User: Which surface of elongation factor 1-beta, from a Thermoprotei archaeon, does this nanobody cover?

The target sequence is MSGGRVLVVVKVYPESPEVSIEDLIERIKSVLPQNISLEKSEIEEIGFGIKILRAYIVMPEEYEGGTSDIENKLLSTEGVSQIEIEYVTRLPS

The starting nanobody is EVQLVESGGGLVQAGESLRLSCAASGSIDNFYFAGWYRQPPGKQREGVAAILKNGPKYYAESVKGRFAISKANAKNTVYLQMNSLRPEDTAVYYCKVIVRGLSYWGQGTQVTVSS

Predicted structure:
Amino acid sequence: MSGGRVLVVVKVYPESPEVSIEDLIERIKSVLPQNISLEKSEIEEIGFGIKILRAYIVMPEEYEGGTSDIENKLLSTEGVSQIEIEYVTRLPS
Amino acid sequence: EVQLVESGGGLVQAGESLRLSCAASGSIDNFYFAGWYRQPPGKQREGVAAILKNGPKYYAESVKGRFAISKANAKNTVYLQMNSLRPEDTAVYYCKVIVRGLSYWGQGTQVTVSS
């Protein structure tokens, strides 16, 4: 049963242009707990073959560890150089 | 907030060298991306060189072997060493830094290479 939910929009910065964005998306999905979902992905291209992934992640408001746990899981994902939370907002119930 | 100021541009003859500097007013120690772009007369802005956090460097094919990007952490400055300059390198050169999820651009410095 879902209680309150939050949207966490995260920018994911790959280690190099050789990191496949499709592979990165799949790795992110595999490290997220089953009650947290990647709802949408956007790509920002900055030249030189470098693509930045904007991930729209939905999680329970009372998720233990909060956004810090998500950041740690994403940062430990193979091919990820840097993580930045762009914003967090409560979703309508 | 970060402000970027480019310097080091000028008029030179083909074959000469220039070193561009991009000085940041705020800390860029935790940068993800630092790069140089250029806009030749009458053309669109194009990527020239970039450095990623942890050191990987990338270059446009037209400048490989002639240009070198670097960052001096202690000076909060990104450099572009331009050797063996050619007339087609004539452009306004812009610095871009991505840090803390935000993109910052400088105002540009003119480089003119005469034949």

Reply: It covers several strands and two loops, including the target's Y13, P14, P17, I46, F48, I50, S81 and Q82. Numbering is sequential along each chain, with no antibody scheme. All structures and binding effects here are model predictions, not experimental findings.

User: Do the binder swaps K57->T and R100->G sacrifice binding strength?

Reply: No, predicted strength improves, and this mutant becomes the current lead. Position 57 in CDR2 has no lasting target contact either way. In CDR3, R100 has none, while G100 grazes the target's E84. Glycine may give the loop useful freedom, but neither swap is tested alone.

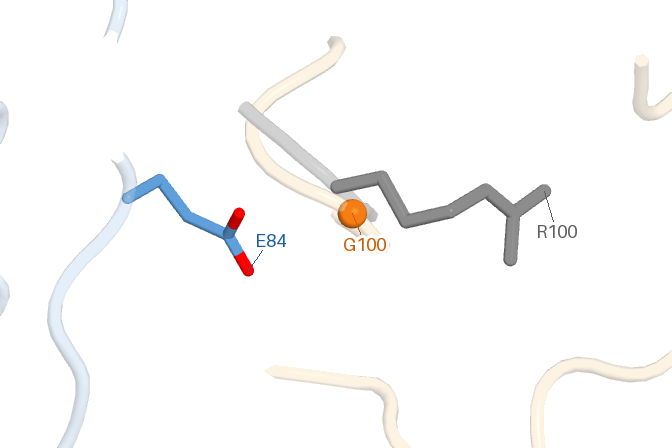
R100->G near target E84, with the old side chain gray, the new one orange and target residues blue. Dashes in these pictures mark polar contacts in a single prediction; the text follows the consensus of the predictions, so the two can differ.

User: Do K53->G and P56->Y, both in CDR2, cost us anything?

Reply: No cost; predicted binding roughly holds, and the current lead stays. K53's light touch on the target's S81 and Q82 disappears, and neither residue at 56 engages. Perhaps in compensation, binder N30's backbone gains a hydrogen bond to target Q82, and binder N54 gains one to target E15's backbone.

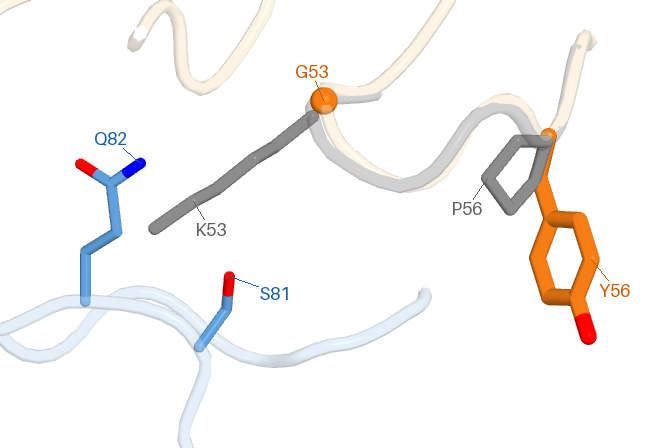
K53->G and P56->Y, with target S81 and Q82.

User: Which direction does affinity move with F31->Y, Y32->L and F33->Y in CDR1?

Reply: Sharply downward in the prediction, with no reliable placement of the binder. In the current lead, F31 only brushes target Q82, but Y32 rests against Y13, P14, I50 and S81 and hydrogen-bonds to P14's backbone. F33 covers the target's I46, F48 and I50. Leucine cannot make that bond, and a hydroxyl at 33 may suit its greasy surroundings poorly.

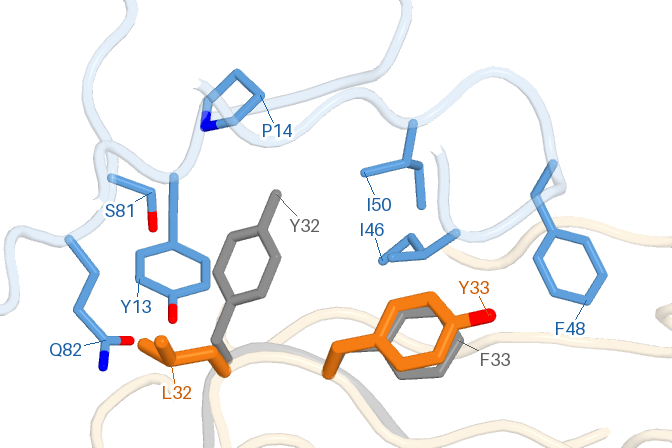
Y32->L and F33->Y laid onto the earlier pose, with target Y13, P14, I46, F48, I50, S81 and Q82.

User: Would you expect P56->Y with V99->L in CDR3 to help the binder engage?

Reply: No, it should hinder engagement. Neither position holds the target before or after, but binder I98 loses contact with target I46. Since Y56 is tolerated in the earlier pairing, L99 disturbing its neighbor is a plausible, unproven cause.

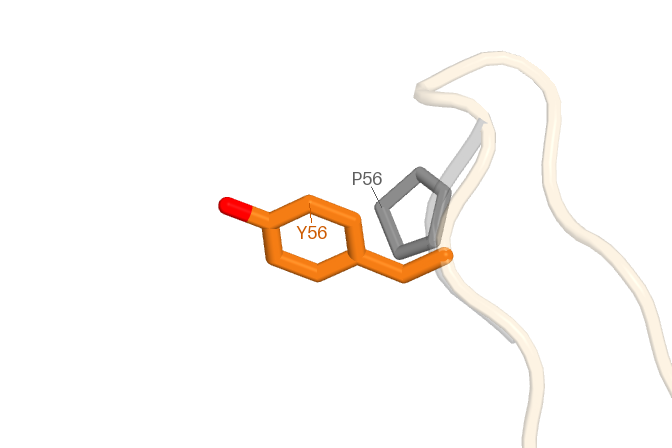
P56->Y, with no target residue close enough to draw.

User: Is N30->F, Y32->P and I98->F an upgrade?

Reply: No, a large predicted downgrade, leaving the binding geometry uncertain. Binder N30 only skims target Q82, while I98 meets Y13 and I46, where a ring might crowd. Proline removes Y32's aromatic ring and hydroxyl, and restricts CDR1's backbone.

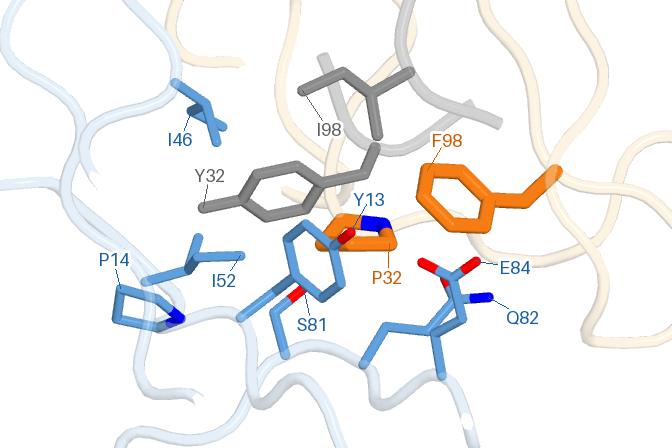
Y32->P and I98->F, with target Y13, P14, I46, I52, S81, Q82 and E84.

User: Good or bad for binding: Y32->I, Y58->V and G100->N?

Reply: Very bad, by prediction, and no dependable complex emerges. Binder Y58 in CDR2 normally lies against the target's P17 and F48. Shorter, branched side chains may fall short there and at 32, while asparagine reduces flexibility near target E84.

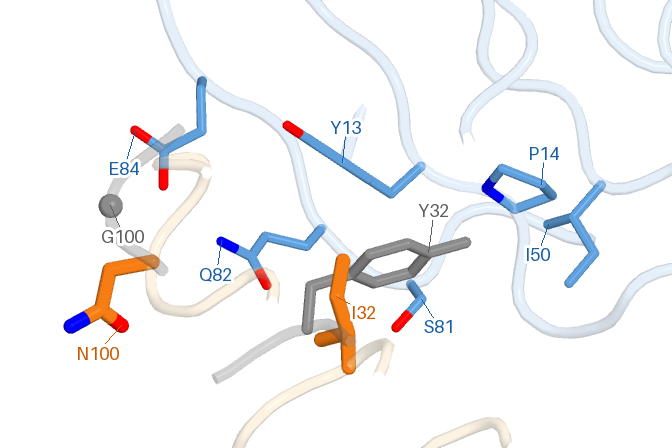
Y32->I and G100->N, with target Y13, P14, I50, S81, Q82 and E84.

User: Do Y32->W, A50->I and Y58->I sacrifice binding strength?

Reply: Yes, much of the predicted strength goes, and the model cannot place the binder reliably. Binder A50 in CDR2 already touches target F48, so isoleucine may overfill that space. The mutant also replaces both tyrosines that meet the target's P14 and P17.

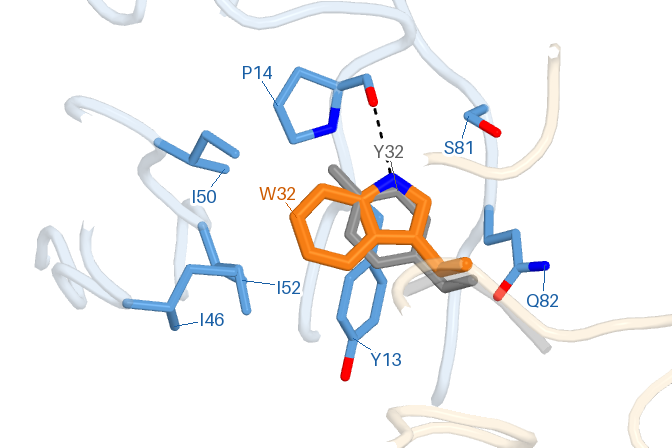
Y32->W, with target Y13, P14, I46, I50, I52, S81 and Q82.

User: Do A50->Y, L52->W and G100->H cost us anything?

Reply: Yes, a great deal of predicted binding, and the docking becomes unclear. In the current lead, binder A50 meets target F48, L52 meets target I50, and G100 grazes E84. All three become rings, which suggests crowding.

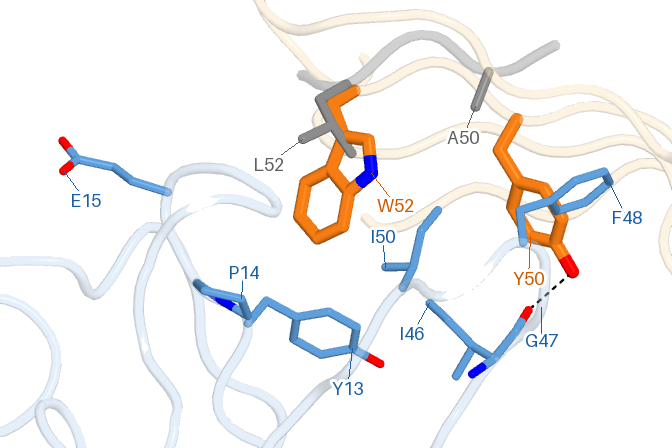
L52->W and A50->Y, with target Y13, P14, E15, I46, G47, F48 and I50.

User: Which way does affinity move with F33->D and Y58->K?

Reply: Steeply downward, the model predicts, without a trustworthy binding arrangement. Both original rings touch target F48. Charges are costly to bury against a nonpolar surface, which probably explains the drop.

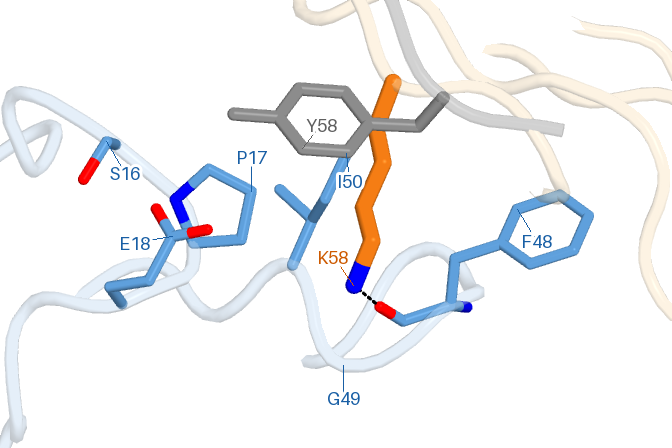
Y58->K, with target S16, P17, E18, F48, G49 and I50.

User: Would you expect Y32->Q, F33->W and G101->W to help?

Reply: No, they should hinder engagement severely, and no convincing complex forms. Binder G101 in CDR3 only brushes the target's K11, Y13 and E84. The tryptophans may be too bulky, and glutamine lacks Y32's flat surface against target Y13, but the effects cannot be separated.

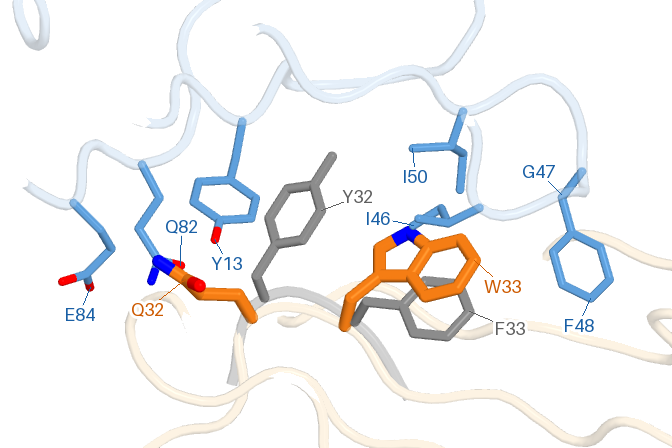
Y32->Q and F33->W laid onto the earlier pose, with target Y13, I46, G47, F48, I50, Q82 and E84.

User: Is I98->L with G100->R an upgrade?

Reply: No, a major predicted downgrade. Leucine keeps I98's contact with target Y13 but loses I46. The restored arginine only skims Q82 and E84, with no salt bridge evident. This fits a preference for isoleucine's shape at 98, glycine at 100, or both.

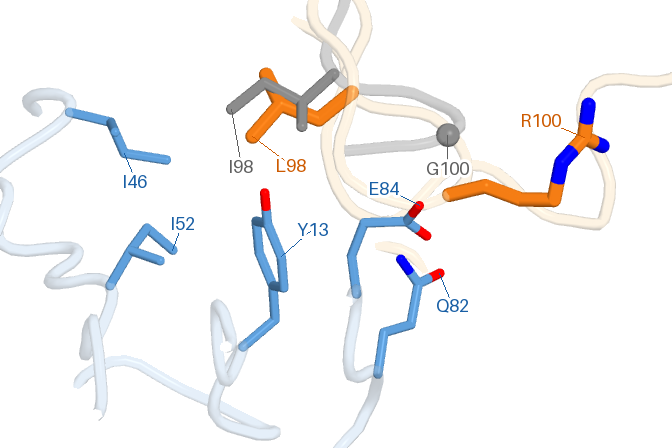
I98->L and G100->R, with target Y13, I46, I52, Q82 and E84.

User: Good or bad: N30->Q and Y58->W?

Reply: Predicted to be very bad, with the binder's position unresolved. N30 has only a marginal contact with target Q82, so I suspect tryptophan fits poorly where Y58 meets P17 and F48.

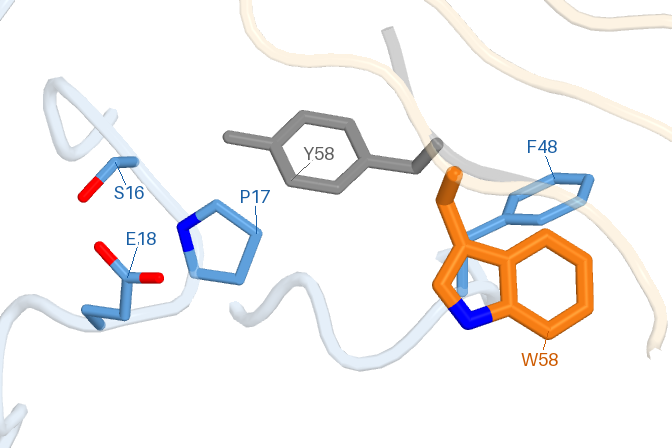
Y58->W, with target S16, P17, E18 and F48.

User: Do F31->A, P56->Y and Y58->L sacrifice binding strength?

Reply: No, predicted strength improves, making this the current lead. A31 gives up F31's faint touch on target Q82. L58 keeps the target's P17 and F48 and adds I50, suggesting that leucine fits this nonpolar patch well. Unlike P56, Y56 here lies against S16 and P17 and hydrogen-bonds to E18. Binder N54 also bonds to target E15's backbone. No single swap can take the credit.

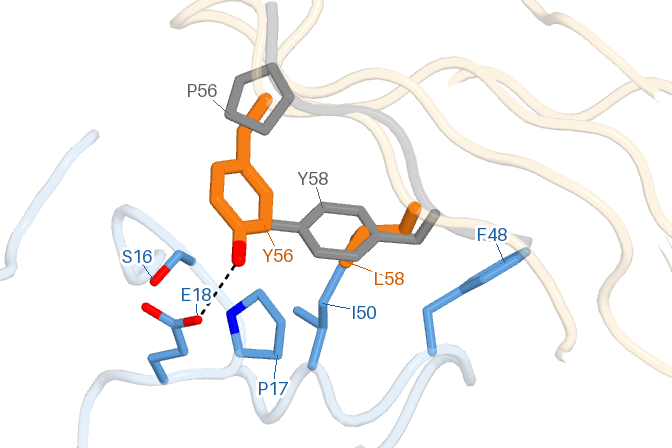
Y58->L and P56->Y, with target S16, P17, E18, F48 and I50.

User: Do F33->A and L58->F cost us anything?

Reply: Yes, predicted binding falls heavily. F58 keeps leucine's three partners, but A33 retains only target F48, losing I46 and I50. Binder Y32 picks up those two, L52 loses I50, and framework Y37 shifts its hydrogen bond from I46's backbone to F48's. The interface seems to rearrange around the missing ring.

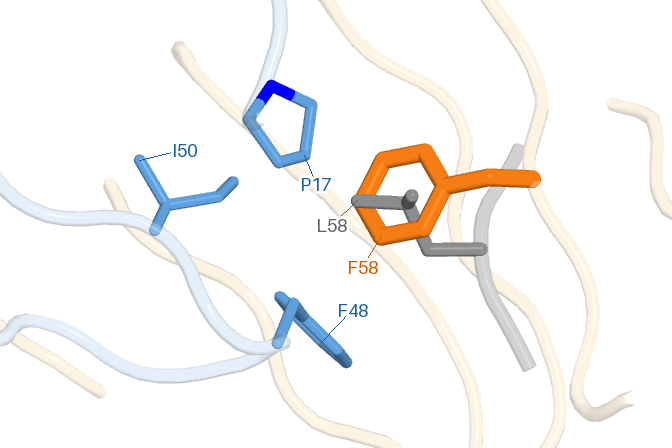
L58->F, with target P17, F48 and I50.

User: Which direction does affinity move with Y56->S and G101->V?

Reply: Upward in the prediction, so this becomes the current lead. S56 drops the tyrosine's contacts, which therefore look dispensable. V101 keeps glycine's backbone hydrogen bond to target K11 and nestles against K11 and E84, plausibly along their carbon stems. Binder N54 gains another bond to target E15, and G100's backbone gains one to Y13.

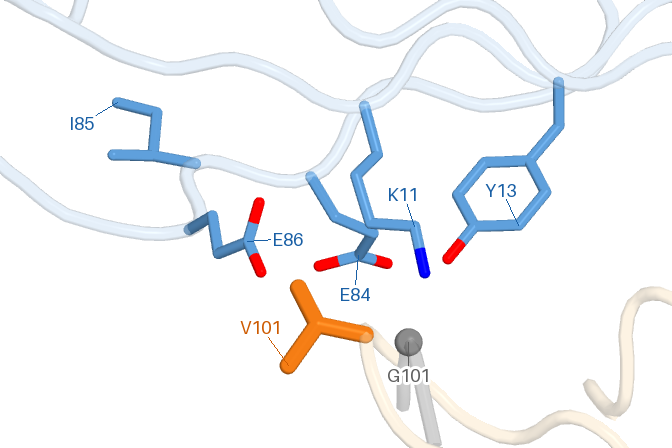
G101->V, with target K11, Y13, E84, I85 and E86.

User: Would you expect K53->M and L58->G to help?

Reply: No, they should greatly hinder engagement. In the current lead, K53 hydrogen-bonds to target Q82, which methionine merely grazes. G58 loses the target's P17 and I50 and only brushes F48, probably leaving a gap. Binder N54 also loses its added bond to E15.

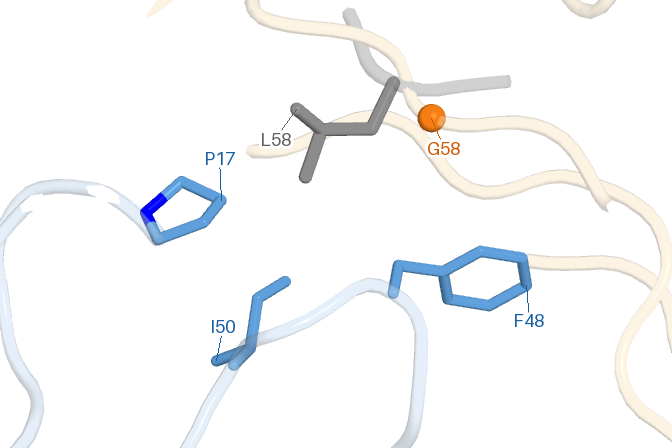
L58->G, with target P17, F48 and I50.

User: Is L58->P with V101->A an upgrade?

Reply: No, a steep predicted downgrade. P58 keeps only target F48. A101 retains the backbone bond to K11 but loses valine's side-chain contacts with K11 and E84, and binder N54's added bond to E15 goes too. Both replacements seem too short.

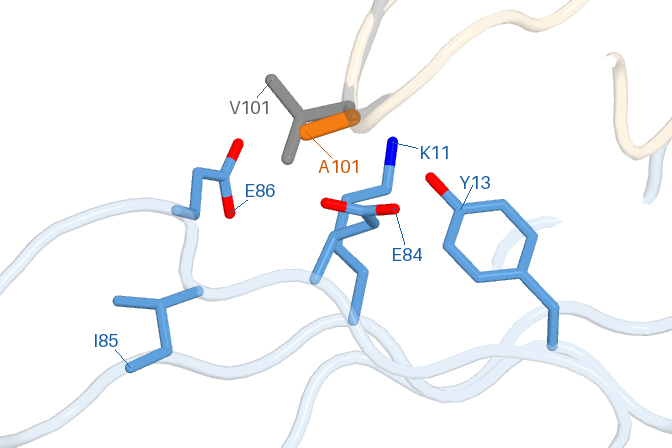
V101->A, with target K11, Y13, E84, I85 and E86.

User: Which design comes out best overall?

Reply: The one carrying F31->A, P56->S, K57->T, Y58->L, R100->G and G101->V. Its predicted binding is far better than the starting design's, and its interface is modelled with confidence.

Its sequence is EVQLVESGGGLVQAGESLRLSCAASGSIDNAYFAGWYRQPPGKQREGVAAILKNGSTLYAESVKGRFAISKANAKNTVYLQMNSLRPEDTAVYYCKVIVGVLSYWGQGTQVTVSS

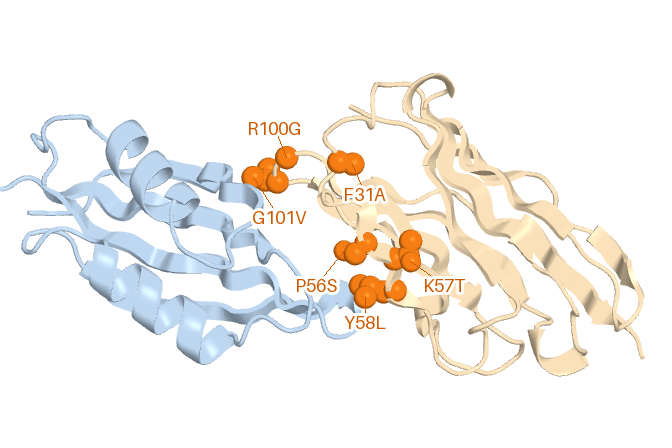
The final complex, target pale blue and binder pale orange, with side chains that differ from the start as orange spheres.

User: So what does this target want from a binder?

Reply: The predictions favor closely fitted nonpolar cover for the target's I46, F48 and I50: phenylalanine at binder position 33, a small alanine at 50, and leucines at 52 and 58. Target Y13 is met by binder I98 and Y32, with Y32 also bonding to P14's backbone. Valine at 101 suits the target's K11 and E84.

Hydrogen bonds surround this core, from binder Y37 to target I46's backbone, K53 to Q82, N54 to E15, and the backbones of G100 and V101 to Y13 and K11. Binder positions 31, 56 and 57 need no lasting contact.

The predictions argue against replacing Y32 or F33, enlarging 50 or 52, putting charge against target F48, or cutting 58 down to glycine or proline. Every mutant combines swaps, so these preferences remain inferences.